User: How does this 81-residue minibinder sit on its target, a bacterial 3-dehydroquinate dehydratase?

Target: MTDAITLPAVRTIAVKGVVIGEGMPRIIVPITAASAAGALAQAGRIGANADTDVVEWRIDYLDIAGDAQALIELAPQVAAAVNGKPVLLTFRTRSEGGAAAIDDAGYGRLYAALIQAGAADLYDVEMCRDQAVVRQIVAAAHAAGAWIVMSNHDFQATPDTAEIVSRLRRQQALGADVLKIAVMPHDPGDVLKLLAATWQLRQSSDRPLLTMSMGPLGAVSRLAGATFGQALTFGMLGAGSAPGQIEVGTLRAILTALDHGGSATP

Starting design: FGSLTPPELVAALAEMVNAYRPRINELQRQVAEARRAGSPEADALNRELDEAPMRLGRELHEFLIAEDPREYRREWRERHA

Modelled complex:
């Protein structure tokens, strides 16, 4: 029997004036450009956006994705362009839906070099890489005063609620500061499996949660996640046109409305 | 949901959450009190606390995917009147 009577206080993360795990969910907006120049231009637009809290730097899209030295040289320019917003550095491997392949040893060496150089404030680490590599990255990030978002992705399906909970708990046991999972729904029941897992974790874990049911079918998980315990959500900045894509300004408005709905003045 | 203006969408989501948030908050208080008192009601209250956010999530989901979200909202209001 879980102790659902008293929700754990969330172990907050304070980084560059942003507090993750307190108040409304923080909005992350990704940089997805393929060139260094494009990445800096995109970083500037996101950095100027008042509704964005955290900037994700998807280095796997870059033509220099595996070049630690080039990324280290680019990192201060990205940090300057985002106008003081925290940077979440992410190499999303091809096996988990990203743009570049790398073996586990190379993944470990890349992250170690980037962390040692202070390239970012937070690092996204895939839980399914070699366990020793994952543990080494976590230790390195924490030694450097940085934070870990540990992630898992399933672009094909949604696991059972118990399996999602198990993966998130394993992330916490591996030392994650933020627990992240993204899964692909095929029907509304799959969306509910993800939300149920999120709520179950909120009742038993003190870690900030970043969970999503992907695609247009999963839109509720991106909009109403605070009710289920999410501390972060992804938005986009640009000319989005498909159902399920949420422009950051609209997302901010929805999150604000949902927060005030429970706290409205008499 | 794409057929709603942003203000309509925000208002509808807020209305649905507001229908549940006070009850969820009260259940949290009741479960805490029942547990401190050693009451046999704690488990039943806790099951209700587990189910209420999921019911809200289902209704939000149905609204967001509805072919006619304004009609869905009207019917939803009748059910929650």
């Amino acid at each position: 029997m879980t102790d659902a009577i008293t929700l754990p206080a969330v172990r907050t993360i304070a980084v560059k004036g942003v507090v993750i795990g307190e108040g409304m969910p923080r909005i992350i907006v990704p940089i997805t450009a393929a060139s260094a120049a494009g990445a800096l231009a995109q970083a500037g637009r996101i950095g100027a956006n008042a509704d964005t809290d955290v900037v994700e730097w998807r280095i796997d899209y870059l033509d220099i994705a595996g070049d630690a030295q080039a990324l280290i040289e680019l990192a201060p320019q990205v940090a300057a362009a985002v106008n003081g917003k925290p940077v979440l550095l992410t190499f999303r491997t091809r096996s988990e839906g990203g743009a570049a392949a790398i073996d586990d040893a190379g993944y470990g060496r890349l992250y170690a070099a980037l962390i040692q150089a202070g390239a970012a404030d937070l690092y996204d680490v895939e839980m399914c890489r070699d366990q020793a590599v994952v543990r080494q990255i976590v230790a390195a990030a924490h030694a450097a005063g940085a934070w870990i978002v540990m992630s898992n992705h399933d672009f094909q399906a949604t696991p059972d609620t118990a399996e999602i909970v198990s993966r998130l708990r394993r992330q916490q046991a591996l030392g994650a500061d933020v627990l992240k999972i993204a899964v692909m729904p095929h029907d509304p029941g799959d969306v509910l499996k993800l939300l149920a897992a999120t709520w179950q974790l909120r009742q038993s874990s003190d870690r900030p949660l970043l969970t999503m049911s992907m695609g247009p079918l999963g839109a509720v998980s991106r909009l109403a996640g605070a009710t289920f315990g999410q501390a972060l959500t992804f938005g986009m900045l640009g000319a989005g046109s498909a159902p399920g894509q949420i422009e950051v300004g609209t997302l901010r408005a929805i999150l604000t409305a949902l927060d005030h709905g429970g706290s409205a003045t008499p | 949901f794409g057929s709603l203006t942003p203000p309509e969408l925000v208002a509808a989501l807020a209305e649905m959450v507001n229908a549940y948030r006070p009850r969820i908050n009260e259940l949290q208080r009741q479960v805490a009190e029942a547990r401190r008192a050693g009451s046999p009601e704690a488990d039943a209250l806790n099951r209700e606390l587990d189910e209420a956010p999921m019911r809200l999530g289902r209704e939000l989901h149905e609204f967001l995917i509805a072919e006619d979200p304004r009609e869905y909202r009207r019917e939803w209001r009748e059910r929650h009147a």

Advisor: Two helices lie across a largely nonpolar surface. The first covers target I254 and L258, and the second runs from target W199 past L192 to V220 and L217. All structures and outcomes here are computed, with no experimental confirmation. Each variant is compared with the reference, the best design so far.

User: Does N18Y+L56Q do anything to binding at all?

Advisor: Yes, it is predicted to weaken it. Binder N18 hydrogen-bonds to the backbone of target G261 and G262, while binder L56 only grazes target T227. The variant has no reliable pose, and neither swap can be blamed alone.

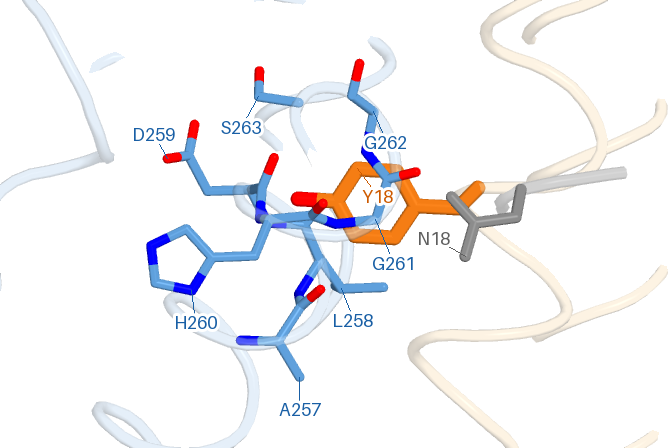
N18Y laid onto the reference pose near target G261 and G262, with the old side chain gray, the new one orange and target residues blue. Dashes in these pictures mark polar contacts in a single prediction; only those that persist from model to model count as bonds in the text.

User: What happens to affinity with H61F?

Advisor: Predicted affinity falls. Binder H61 nestles among target P188, V191, L217 and V220. The larger ring may crowd that spot, though no dependable pose shows it.

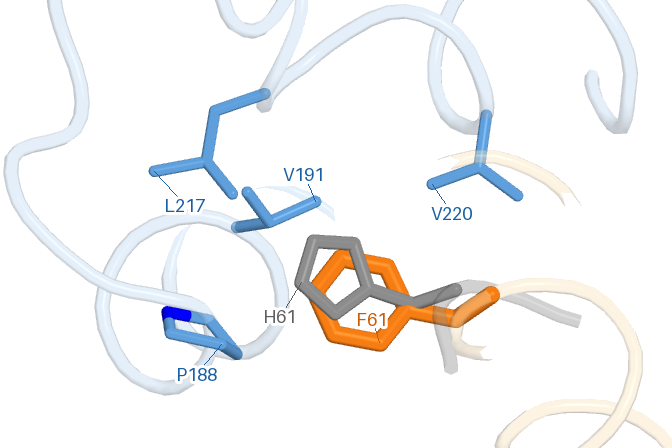
H61F with target P188, V191, L217 and V220.

User: Is R21F a stronger or weaker binder than the reference?

Advisor: Weaker, by prediction, with an uncertain pose. Binder R21 donates a hydrogen bond to the backbone of target L258. A phenyl ring cannot, which may explain the loss.

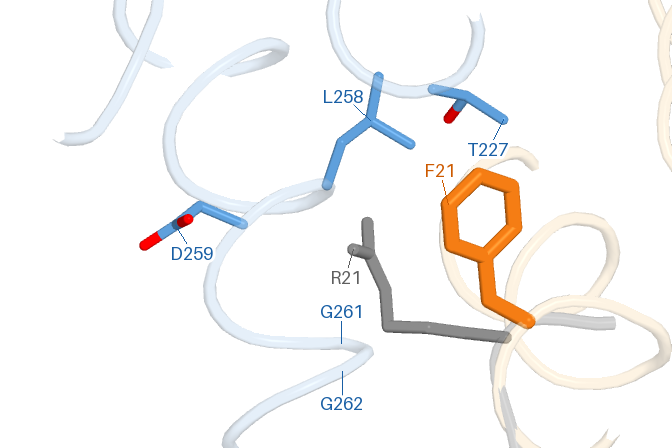
R21F laid onto the reference pose near target L258 and G262.

User: Does I65L make it bind better?

Advisor: No, it is predicted to bind worse. Binder I65 rests against target L217. Leucine is equally large but branches differently, so shape may matter, although the model cannot place this variant confidently.

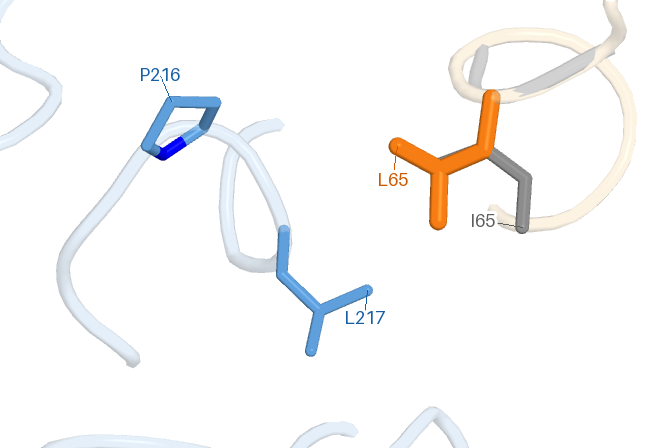
I65L with target P216 and L217.

User: Would N18F+P53L likely compromise the hold on the target?

Advisor: Unlikely; the predicted hold tightens greatly. Binder F18 trades backbone hydrogen bonds for packing against target L258, H260 and G261. Binder L53 meets target W199 and F228 as proline did, and may steady the helix by restoring a backbone NH.

Binder D50 also switches its hydrogen bond from target Q203 to W199, and binder H61 gains one to the backbone of target L217. The swaps cannot be credited separately, and both enter the reference.

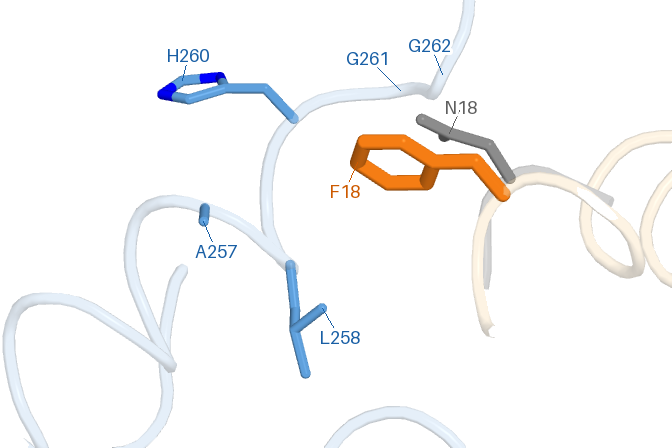
N18F with target L258, H260 and G261.

User: Does L13V have any effect on binding?

Advisor: Yes, it strengthens predicted binding and joins the reference. Binder L13 packs against target I254, whereas valine only brushes I254 and L258. Elsewhere, binder A32 picks up target T6, while contacts with target I5, V191 and G261 drop away. These changes don't explain the gain.

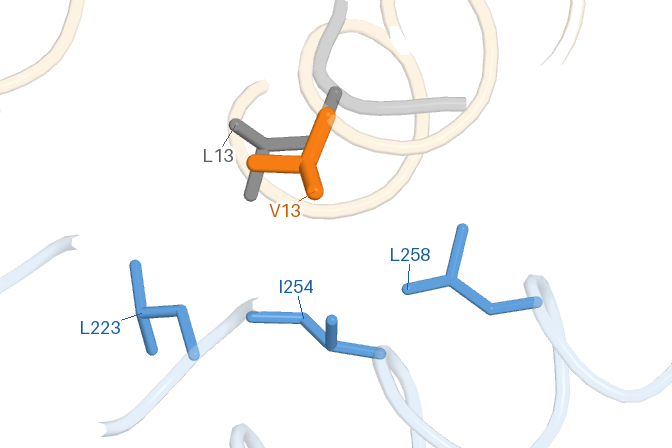
L13V with target L223, I254 and L258.

User: How does affinity respond to L9D?

Advisor: Predicted affinity falls sharply, and no convincing pose remains. Binder L9 covers target I254, and putting a charge against that nonpolar side chain is probably costly.

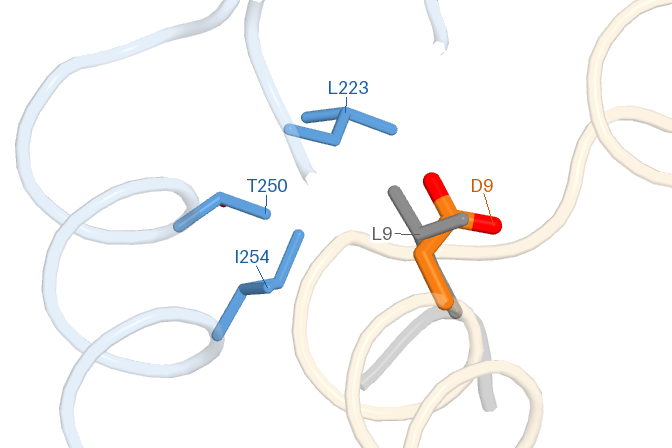
L9D laid onto the reference pose near target L223, T250 and I254.

User: Is M54Q stronger or weaker than the reference?

Advisor: Much weaker in the prediction, with no settled pose. Binder M54 lies against target L195, A196 and F228. Glutamine has similar reach, but those side chains offer its amide no hydrogen-bond partner, a plausible cause.

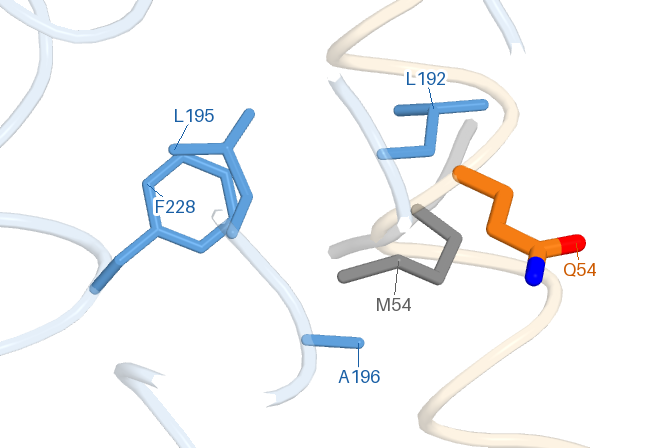
M54Q with target L192, L195, A196 and F228.

User: Does R58E improve binding?

Advisor: No, computed binding is far worse, and the pose is doubtful. Binder R58 leans on target L192, presumably through its long hydrocarbon stem. Glutamate shortens that stem and reverses the charge, and either could matter.

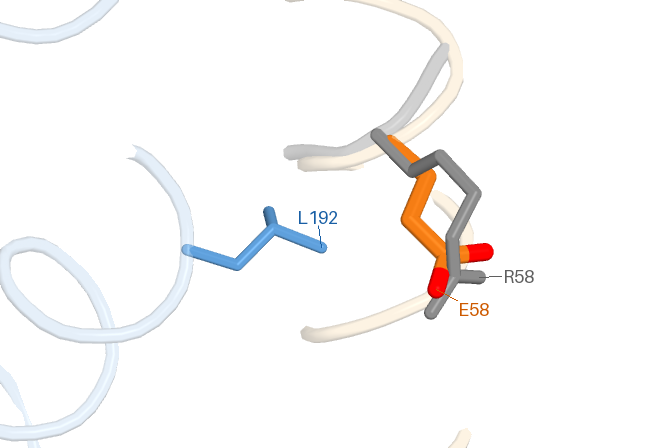
R58E laid onto the reference pose near target L192.

User: Would R58W be likely to loosen the hold?

Advisor: Unlikely; the predicted hold stays about the same. Tryptophan keeps target L192 and adds P188, while binder P6 reaches target T250. Positive charge therefore seems dispensable here if nonpolar contact remains. The reference keeps R58.

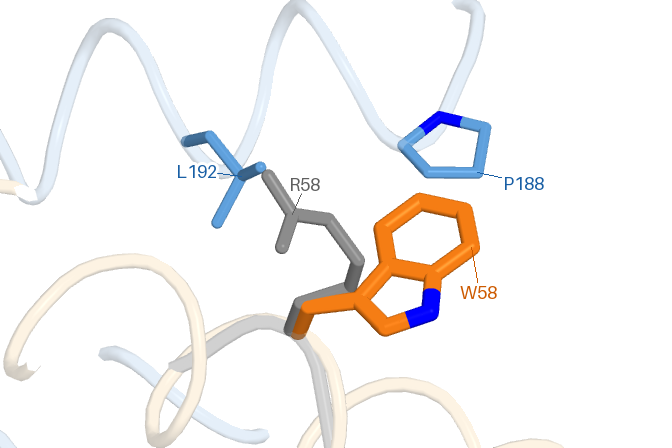
R58W with target P188 and L192.

User: Does A32M+L49F change binding at all?

Advisor: Yes, it is predicted to weaken it greatly. Binder A32 touches target T6, and binder L49 sits against target W199. Both swaps add bulk, so either might crowd its site, but there is no trustworthy pose to consult.

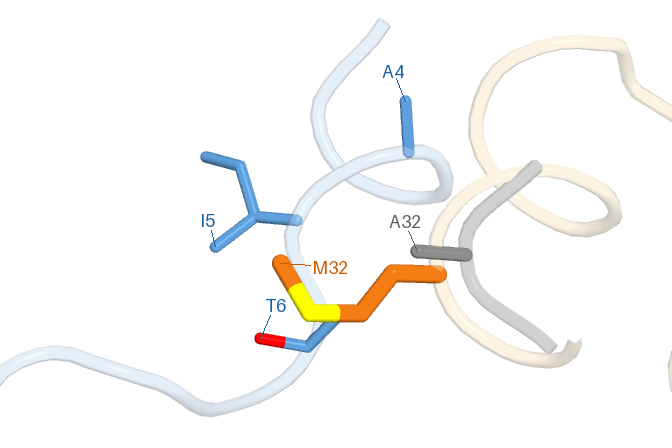
A32M laid onto the reference pose near target A4, I5 and T6.

User: What does G57F do to affinity?

Advisor: Predicted affinity drops steeply, leaving the pose uncertain. Binder G57 lightly contacts target L192, L195, V220 and F228. The helix probably passes too close to that surface to fit a ring between them.

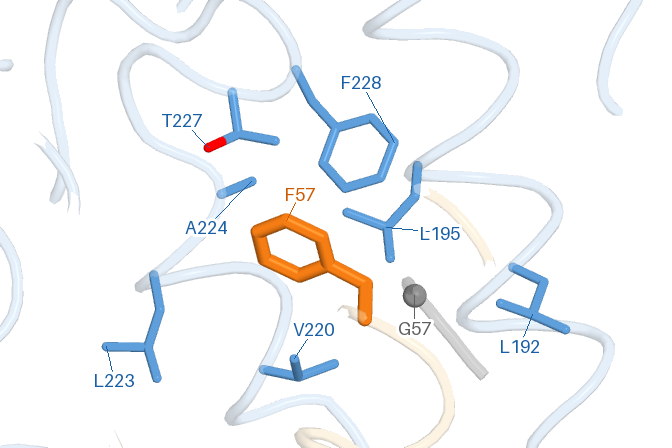
G57F with target L192, L195, V220 and F228.

User: Does N25L come out stronger or weaker than the reference?

Advisor: Far weaker, as modelled. Binder N25 has no consistent target contact and the variant has no reliable pose, so the contacts leave this unexplained.

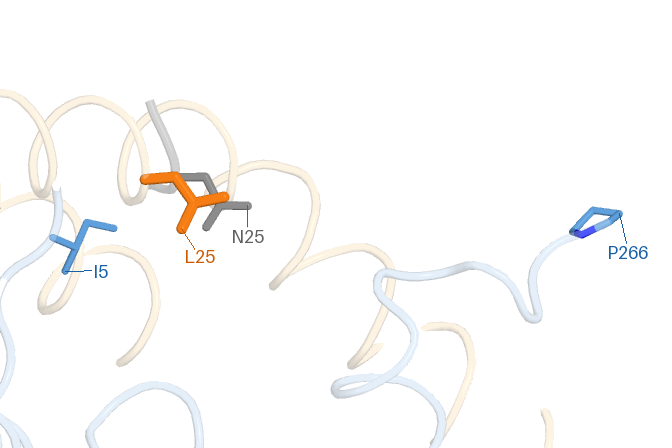
N25L with target I5 and P266.

User: Does L9A+F18E bind the target better?

Advisor: No, it is expected to bind far worse and cannot be placed with confidence. Alanine shortens the side chain covering target I254, and glutamate puts a charge where a ring meets target L258. Either loss of nonpolar packing could be responsible.

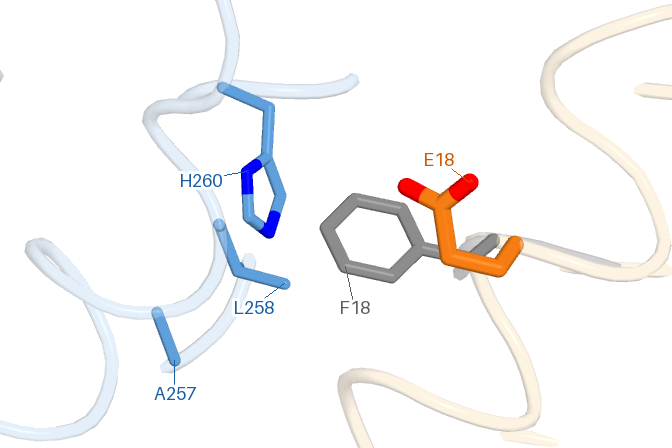
F18E laid onto the reference pose near target A257, L258 and H260.

User: Would H61V likely compromise the hold?

Advisor: Unlikely; the predicted hold tightens, and V61 enters the reference. Binder H61 contacts target P188 and L217, hydrogen-bonding to the latter's backbone. Valine gives up L217 but packs against target P188, V191 and V220. Given the earlier loss with phenylalanine, this spot seems to prefer a compact nonpolar group.

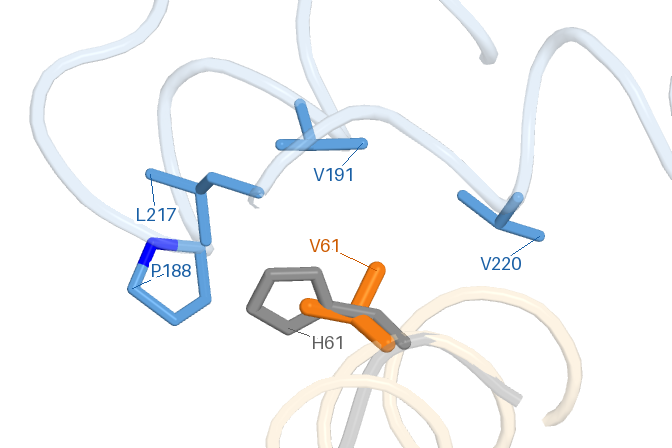
H61V with target P188, V191, L217 and V220.

User: Does L60Y do anything to binding?

Advisor: Yes, it severely weakens predicted binding, and no clear pose emerges. Binder L60 presses on target V220, where tyrosine's longer ring or polar hydroxyl may fit poorly.

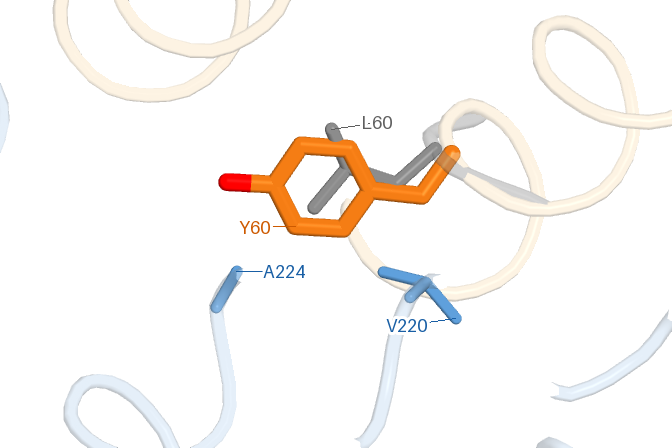
L60Y with target V220 and A224.

User: What happens to affinity with L9F+L64A?

Advisor: Predicted affinity falls a long way. Binder F9 keeps target I254 and adds L223. Binder L64 spans target A219, V220 and L223, but alanine only skims V220.

Binder A32 gains target I5, while binder F1 loses target I246 and binder M54 loses target L192 and L195. Lost packing at 64 is a plausible cause, but the ring at 9 could also shift the binder.

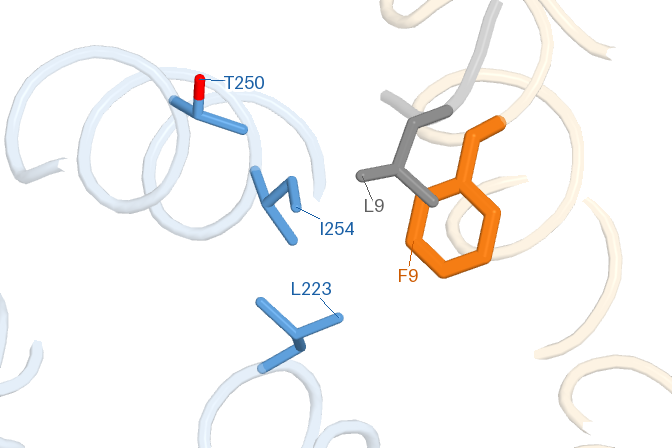
L9F with target L223, T250 and I254.

User: Which design is best overall?

Advisor: The one carrying L13V+N18F+P53L+H61V, which has a confidently modelled interface and far better predicted binding than the start.

Final design: FGSLTPPELVAAVAEMVFAYRPRINELQRQVAEARRAGSPEADALNRELDEALMRLGRELVEFLIAEDPREYRREWRERHA

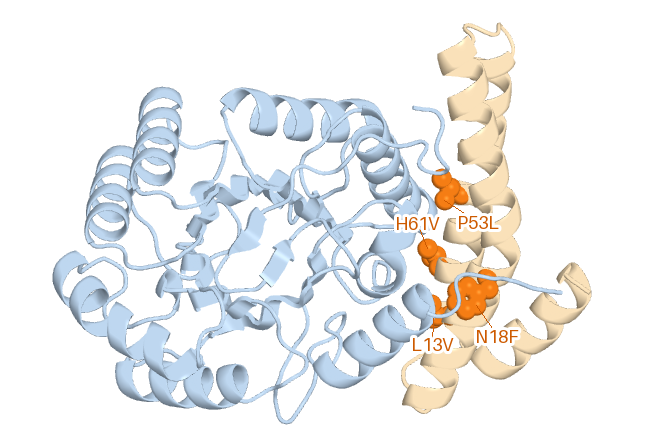
The final complex, with the target pale blue, the binder pale orange and side chains that differ from the start as orange spheres.

User: What does this target want from a binder?

Advisor: The predictions favor closely fitted nonpolar side chains. On the first helix, binder L9 and V10 cover target I254, while V13, V17 and F18 gather around target L258, whose backbone accepts a hydrogen bond from binder R21.

On the second, binder L49, L53 and M54 cover the patch around target W199 and F228, with binder D50 hydrogen-bonding to W199. Binder L60, a compact V61 and L64 surround target V220, and binder I65 meets target L217. Arginine or tryptophan suits binder position 58, over target L192. The support for F18 and L53 comes only as a pair.

The predictions disfavor acidic residues at binder positions 9 and 58, a polar amide at 54, and phenylalanine or tyrosine where tried at 21, 57, 60 and 61. Even leucine at 25 or 65 fares worse, so nonpolar character alone is not enough: size and shape appear to matter at each site.